# Mutating a minibinder against the Comamonas tail terminator

The binder covered a surface of the Comamonas tail terminator made up of the target's first few residues, a loop running into a short helix, and its C-terminal tail.

Target sequence: MAKPNHLQLQILESLQAVLLAANTDAGSRVRVEGLNNLPTSSLPAIEIEVSDEEIDRKTMGSGGRATLQRDLIVEVGCLVKGGGDYLKRASELMAQVEEALFADGPTELDCLLGGRPRLRGTRPQHDDRGADPVYRIRIGWIFRYFTAEGRPRALGT

Starting 66-residue binder: SFRREYPVEPPDVRIILYEDEDGYLVLEITVGDRTFRVYGEPGNPNAERMAERMVREYNRQWRRRQ

Backbone model:
């Protein structure tokens, strides 16, 4: 049996699975940045990227290890082809992502987190550098989870 | 070695808590043909509570669909 990944990666892969299962306008085009070196995918697409992780050390851990509260800051990019009704298409994909993350019922992601995902903010971005313009809305999320200090592969507490 | 299966009402859901060969406490949940695993520290008292919470959530979802 392979040992589990760092929980950060487990969370990113679970987020990918949730968004794949939601059958958004992106279909199967849900990527975690830094994991894929395969061909360029078409649009619309969803890109998942870690922006930051803020760690708060709690002193009351069992077994002589502190408990770490980890707030993982993740950007979920909703990417659509520019031109035409691009804002409407991007807005629809953004709505689908938000609905998927707050849907009723248990998900893999819910099992990993110490609470509900928190919506942090949204940020639009045009990418006109290529031959085909791309419009992107980045949705910022905070996913809180806990580990024992030095034990990042398994939930602590 | 420790292994416990939690009864659930939805016929396509299985919830199993066990200790793996490396000593991790593993909550394994199967929904249809998809299986996912949550890993906890050895002896984590919250793993059983999480298993029980998942049973309640899947049963609630199932009952609403009936």
């Amino acid at each position: 049996m392979a040992k589990p990944n760092h929980l950060q990666l487990q969370i990113l892969e679970s987020l990918q699975a949730v968004l794949l299962a939601a059958n958004t306008d992106a279909g199967s085009r849900v990527r975690v940045e830094g994991l894929n070196n395969l061909p360029t995918s078409s649009l619309p697409a969803i890109e998942i990227e870690v922006s930051d992780e803020e760690i708060d050390r709690k002193t009351m851990g069992s077994g002589g290890r502190a408990t770490l509260q980890r707030d993982l800051i993740v950007e979920v990019g909703c990417l659509v082809k520019g031109g035409g009704d691009y804002l409407k298409r991007a807005s629809e994909l953004m709505a689908q992502v938000e609905e998927a993350l707050f849907a009723d019922g248990p998900t893999e992601l819910d099992c990993l987190l110490g609470g509900r995902p928190r919506l942090r903010g949204t940020r639009p971005q045009h990418d006109d550098r290529g031959a085909d313009p791309v419009y992107r809305i980045r949705i910022g999320w905070i996913f809180r989870y806990f580990t024992a200090e030095g034990r990042p592969r398994a939930l602590g507490t | 070695s420790f292994r416990r299966e939690y009864p659930v009402e939805p016929p396509d859901v299985r919830i199993i808590l066990y200790e793996d060969e490396d000593g991790y406490l593993v909550l394994e949940i199967t929904v249809g043909d998809r299986t996912f695993r949550v890993y906890g520290e050895p002896g984590n008292p919250n793993a059983e509570r999480m298993a029980e919470r998942m049973v309640r959530e899947y049963n609630r979802q199932w009952r609403r669909r009936q």

All complexes here were modelled, and all binding outcomes were predicted from them rather than measured. Each step mutated the incumbent, the best design so far, and was compared with it. Mutated residues belong to the binder, and the residues they contact belong to the target.

## 1. Phe36 and Glu41

Phenylalanine 36 to methionine was paired with glutamate 41 to alanine. Phe36, on a strand, lay against Glu108 and Cys111, while loop residue Glu41 formed a salt bridge with Arg151 and a backbone hydrogen bond with Leu155. According to the prediction, the variant bound worse. It could not be placed reliably, and losing either the ring or the charge may have been responsible.

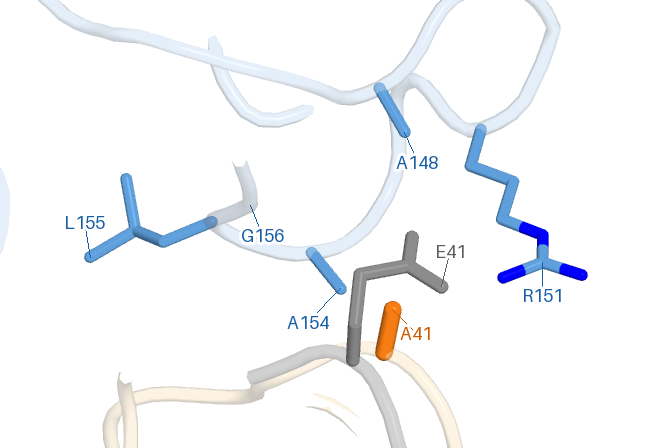
Glutamate 41 to alanine near target Arg151 and Leu155, with the old side chain gray, the new one orange and target residues blue. Only one of the repeated predictions is pictured each time, with dashes for its possible hydrogen bonds; the description keeps to bonds found in a majority of the models.

## 2. Phe36 and Val38

Phenylalanine 36 to arginine came with valine 38 to leucine. These strand neighbours shared Cys111, and Val38 also reached Leu112 and Leu155. The computed outcome was a loss of binding. No dependable complex emerged; added charge or bulk may have suited this largely nonpolar patch poorly.

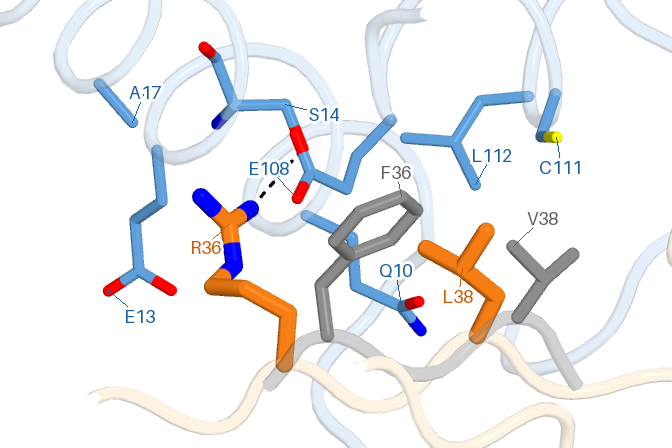
Phenylalanine 36 to arginine and valine 38 to leucine near target Glu108, Cys111 and Leu112.

## 3. Asn46 and Arg65

Asparagine 46 to serine and arginine 65 to glutamine both fell in the helix. Asn46 hydrogen-bonded to the Thr157 backbone, while Arg65 had no stable partner. Predicted engagement intensified greatly, and this variant became the incumbent. Ser46 bonded to the Leu155 backbone and nestled against Leu155, Gly156 and Thr157, while Gln65 stayed clear. A smaller residue plausibly accommodated the tail better, though neither mutation was tested alone.

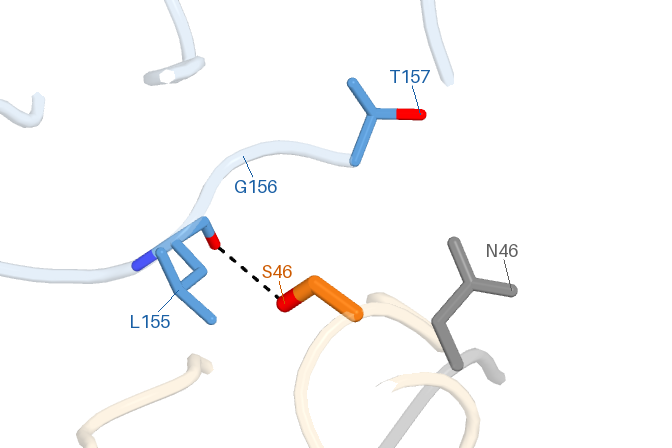
Asparagine 46 to serine beside target Leu155, Gly156 and Thr157.

## 4. Phe36 and Met50

Phenylalanine 36 to tyrosine accompanied methionine 50 to threonine. Phe36 met Glu108 and Cys111, and Met50 reached from the helix to Cys111 and Leu155. The variant showed reduced predicted binding. Tyr36 kept its partners, and Thr50 retained only Cys111. New hydroxyls in a nonpolar patch may have been costly.

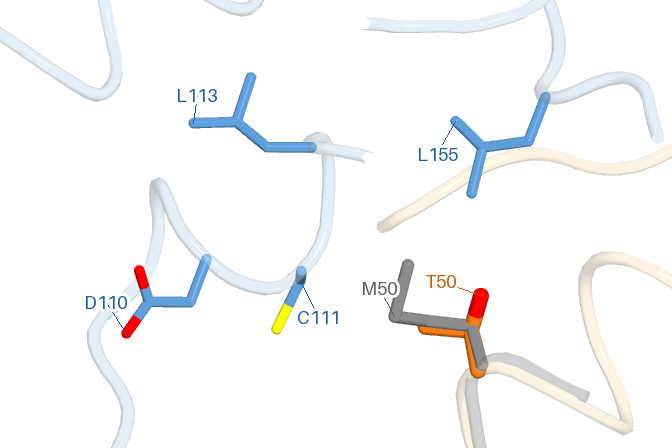
Methionine 50 to threonine near target Cys111 and Leu155.

## 5. Ser46

Serine 46 to phenylalanine replaced the residue bonded to the Leu155 backbone. According to the prediction, the variant bound far worse. Phe46 touched Leu155 and Thr157 but lost Gly156 and the hydrogen bond, suggesting that a ring crowded the tail.

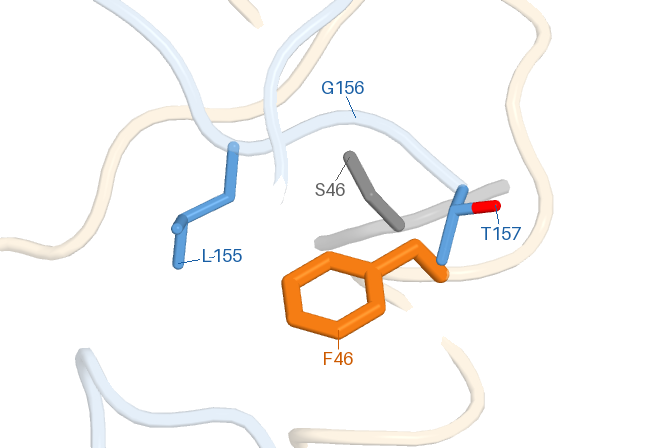
Serine 46 to phenylalanine beside target Leu155, Gly156 and Thr157.

## 6. Phe36 and Tyr58

Phenylalanine 36 to asparagine was combined with tyrosine 58 to glutamine. Phe36 covered Glu108 and Cys111, while the helix's Tyr58 rested on Pro106 and bonded to its backbone. The predicted outcome was a large loss of binding. The docking was uncertain, perhaps because polar amides could not replace the rings' broad surfaces.

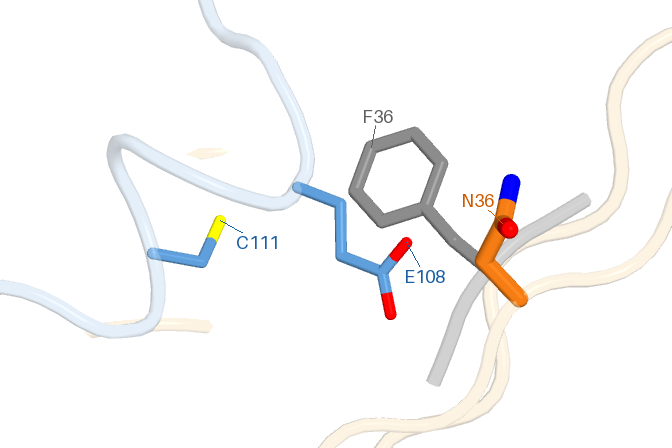
Phenylalanine 36 to asparagine near target Glu108 and Cys111.

## 7. Val38 and Tyr39

Valine 38 to alanine went with tyrosine 39 to glutamate. Val38 contacted Cys111, Leu112 and Leu155; Tyr39 met Pro4 and Ala154 and paired backbones with Leu155. Modelled engagement faded sharply. No trustworthy arrangement was found, probably because the strand had shed much of its nonpolar surface.

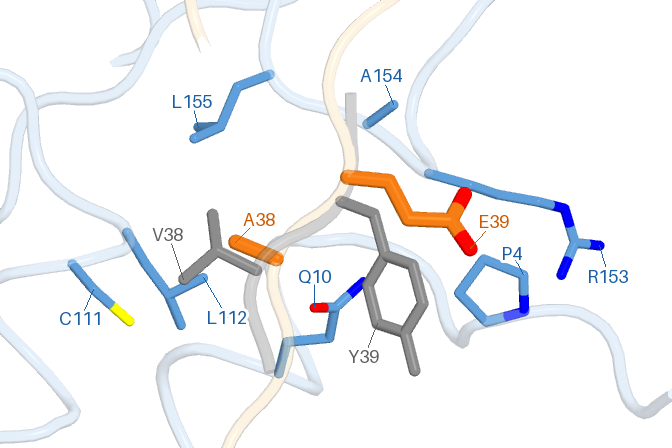
Valine 38 to alanine and tyrosine 39 to glutamate near target Pro4, Cys111 and Ala154.

## 8. Asp20 and Gly40

Aspartate 20 to asparagine and glycine 40 to valine altered separate strands. Asp20 touched Met1, and Gly40 grazed Ala154 and Leu155. The variant showed reduced binding in the model. Asn20 left Met1, Val40 gained no firmer hold, and the binder's Arg34 lost a salt bridge to Glu108. The added bulk apparently did not offset these losses.

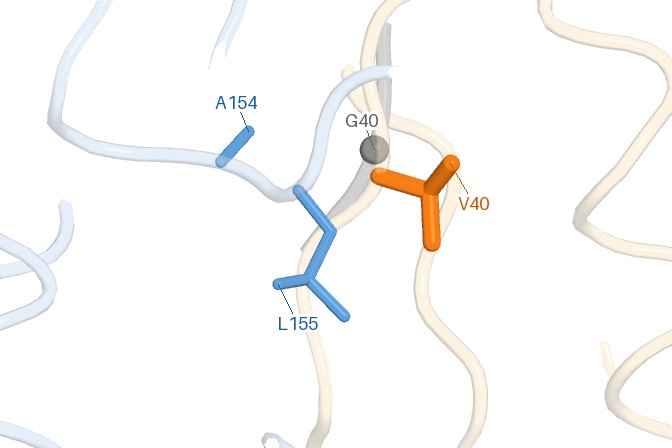
Glycine 40 to valine beside target Ala154 and Leu155.

## 9. Gln61

Glutamine 61 to tyrosine changed a helix residue that touched Gly105 and bonded to the Asp104 backbone. According to the prediction, the variant bound better, making it the incumbent. Tyr61 spread across Asp104, Gly105 and Pro106. A flat ring covering this loop seemingly outweighed the hydrogen bonds lost here and at the binder's Tyr58.

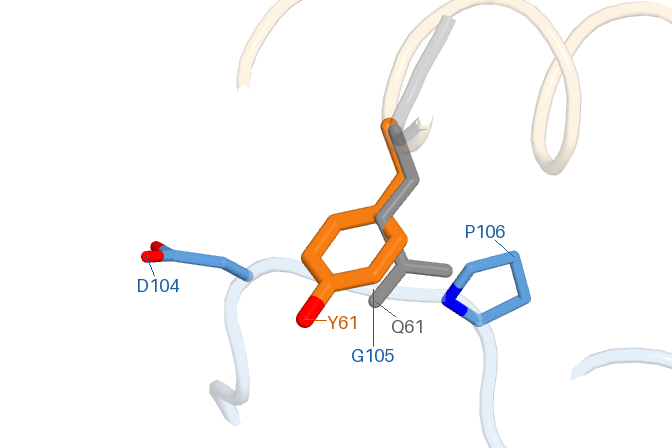
Glutamine 61 to tyrosine beside target Asp104, Gly105 and Pro106.

## 10. Tyr24 and Met50

Tyrosine 24 to leucine was paired with methionine 50 to valine. Tyr24, on a strand, contacted Pro4 and Ala154; Met50 contacted Cys111 and Leu155. The computed outcome was no real change in binding, so the incumbent stayed. Leu24 kept Pro4 and Val50 kept Cys111, suggesting that smaller nonpolar residues sufficed.

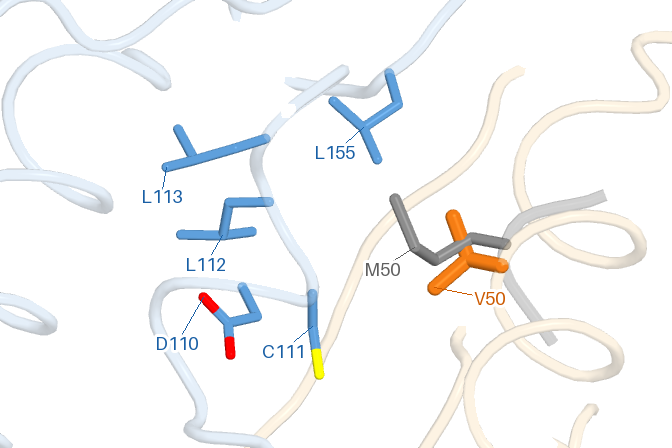
Methionine 50 to valine near target Cys111 and Leu155.

## 11. Tyr39 and Glu41

Tyrosine 39 to glutamine came with glutamate 41 to leucine. Tyr39 lay against Pro4 and Ala154, and Glu41 paired with Arg151. Predicted engagement fell steeply. The binder found no convincing position, plausibly because both the ring and the salt bridge were gone.

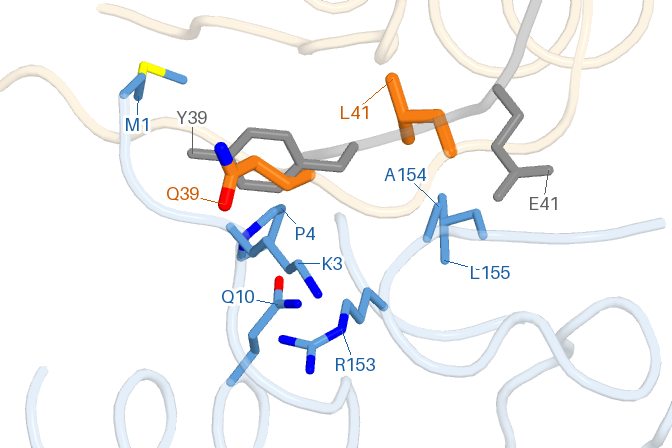
Tyrosine 39 to glutamine and glutamate 41 to leucine, overlaid on the incumbent's pose near target Pro4, Ala154 and Leu155.

## 12. Glu21 and Glu41

Glutamate 21 to tyrosine and glutamate 41 to aspartate both altered loops. Glu21 bonded to the Met1 backbone, and Glu41 lay along Arg151 in a salt bridge. The variant showed greatly reduced predicted binding. Tyr21 only brushed Met1, while Asp41 kept the bridge without the packing. Either loss could have mattered.

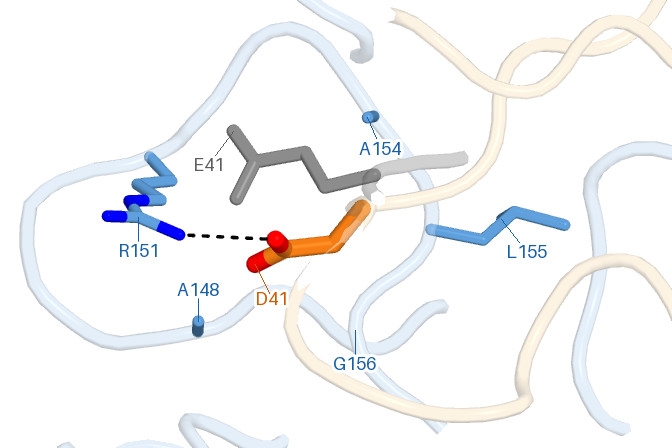
Glutamate 41 to aspartate near target Arg151 and Leu155.

## 13. Arg34 and Tyr58

Arginine 34 to histidine accompanied tyrosine 58 to leucine. Arg34, on a strand, skimmed Ala21, and Tyr58 rested on Pro106. According to the prediction, the variant bound far worse. Its placement was unreliable. Aromatic rings stack well on proline, which made Tyr58 a suspect, though its role was not isolated.

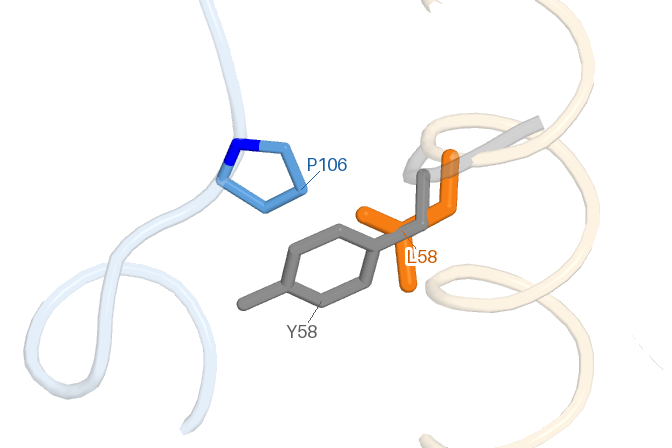
Tyrosine 58 to leucine beside target Pro106.

## 14. Pro45

Proline 45 to asparagine changed a residue at the start of the helix that lightly touched Thr157. The predicted outcome was a loss of binding. Asn45 made no lasting contact. So small a change in contacts explained little; proline's rigidity may have helped shape the helix.

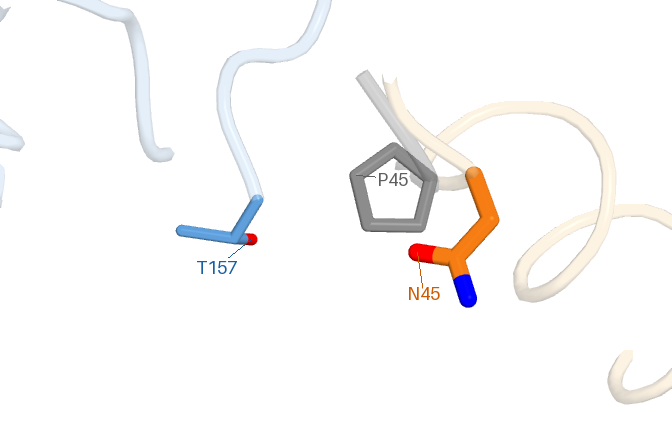
Proline 45 to asparagine near target Thr157.

## 15. Arg34 and Ser46

Arginine 34 to isoleucine was combined with serine 46 to glutamine. Arg34 grazed Ala21, while Ser46 sat against Gly156 and bonded to Leu155. Computed engagement faded sharply. No credible complex formed. Crowding at position 46 would fit step 5, although Arg34 was also replaced in the unfavorable step 13.

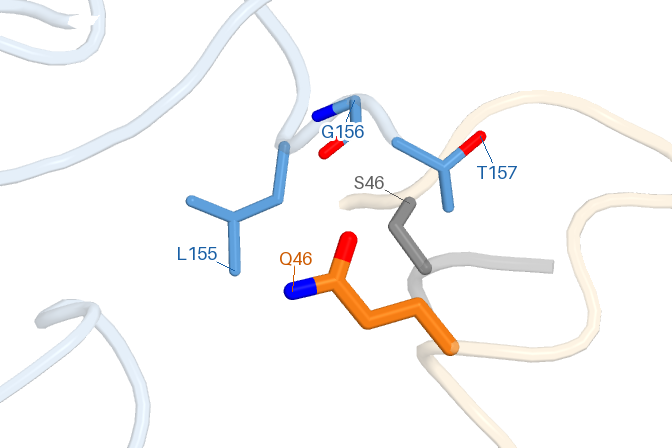
Serine 46 to glutamine beside target Leu155, Gly156 and Thr157.

## 16. Glu41

Glutamate 41 to aspartate, now alone, shortened the side chain paired with Arg151. The variant showed much weaker predicted binding. Asp41 again held the salt bridge but lost the packing, so glutamate's length appeared to matter beyond its charge. This mutation could have accounted for step 12.

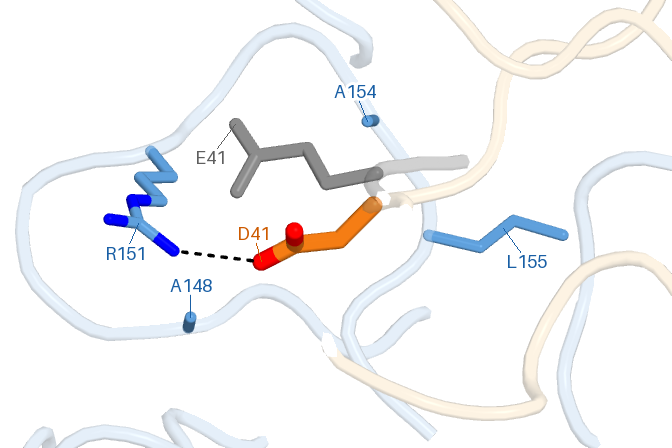
Glutamate 41 to aspartate near target Ala148 and Arg151.

## 17. Arg49

Arginine 49 to histidine changed a helix residue in glancing contact with Thr157. According to the prediction, the variant bound about as well as the incumbent, which was retained. His49 had no stable partner, and the binder's Ser46 shifted its hydrogen bond from Leu155 to Thr157. Position 49 seemed peripheral.

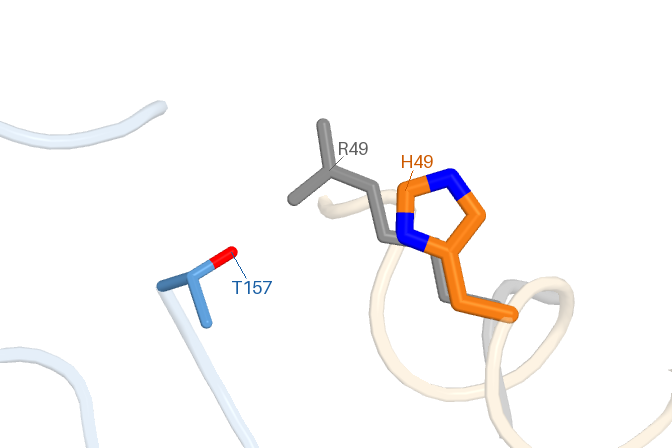
Arginine 49 to histidine near target Thr157.

## 18. Gly40 and Met50

Glycine 40 to phenylalanine went with methionine 50 to valine. Gly40 skimmed Ala154 and Leu155, and Met50 contacted Cys111 and Leu155. The predicted outcome was a gain in binding, and the variant became the incumbent. Phe40 settled against Leu155, Val50 kept only Cys111, and the binder's Glu41 and Asn44 bonded to the Leu155 backbone. The ring may have filled space vacated by methionine, which would make the mutations complementary.

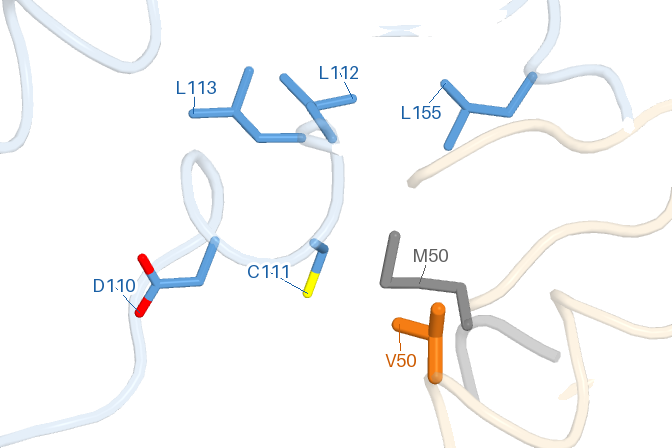
Methionine 50 to valine near target Cys111, Leu112 and Leu155.

## 19. Phe36 and Tyr39

Phenylalanine 36 to leucine was paired with tyrosine 39 to tryptophan. Phe36 met Glu108 and Cys111, and Tyr39 met Pro4, Ala154 and Leu155. Predicted engagement faded. Both replacements kept those partners, but the binder's Val38 and Val50 lost Cys111, suggesting a looser fit against the target's helix.

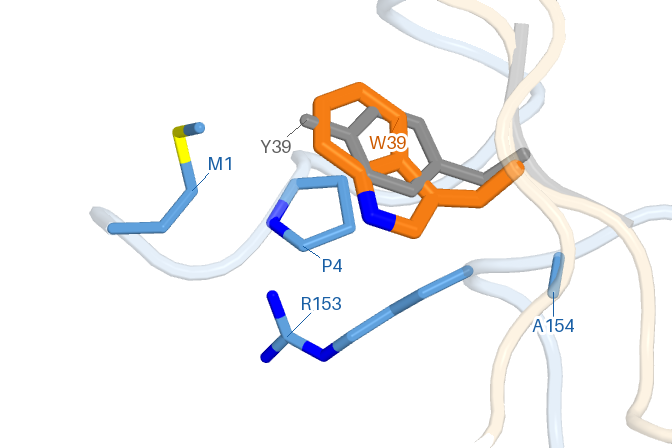
Tyrosine 39 to tryptophan near target Pro4 and Ala154.

## The resulting design

The best design came from step 18. It carried Phe40, Ser46, Val50, Tyr61 and Gln65, and was predicted to bind far better than the start, with a confidently modelled interface.

Final sequence: SFRREYPVEPPDVRIILYEDEDGYLVLEITVGDRTFRVYFEPGNPSAERVAERMVREYNRYWRRQQ

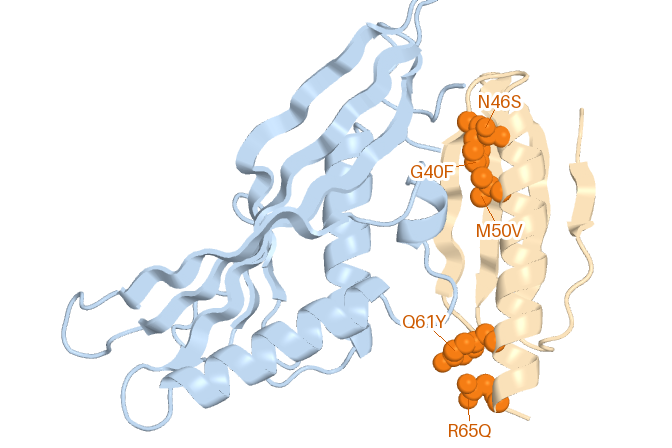
The final complex, with the target pale blue, the binder pale orange and side chains that differ from the start as orange spheres.

## What this target wants

The predictions favored nonpolar cover for the target's Cys111 and Leu112, supplied by the binder's Phe36, Val38 and Val50, and aromatic rings at binder positions 58 and 61 over target Pro106. Along the target's tail, they favored Tyr39 against Ala154, Phe40 (with Val50) against Leu155, a full-length glutamate at 41 for Arg151, and a small serine at 46.

They disfavored shortening the binder's Glu41, enlarging Ser46 or replacing Pro45 with asparagine. Every variant that altered Phe36, Val38, Tyr39 or Tyr58 also fared worse, although those mutations always came in pairs, leaving their individual costs uncertain.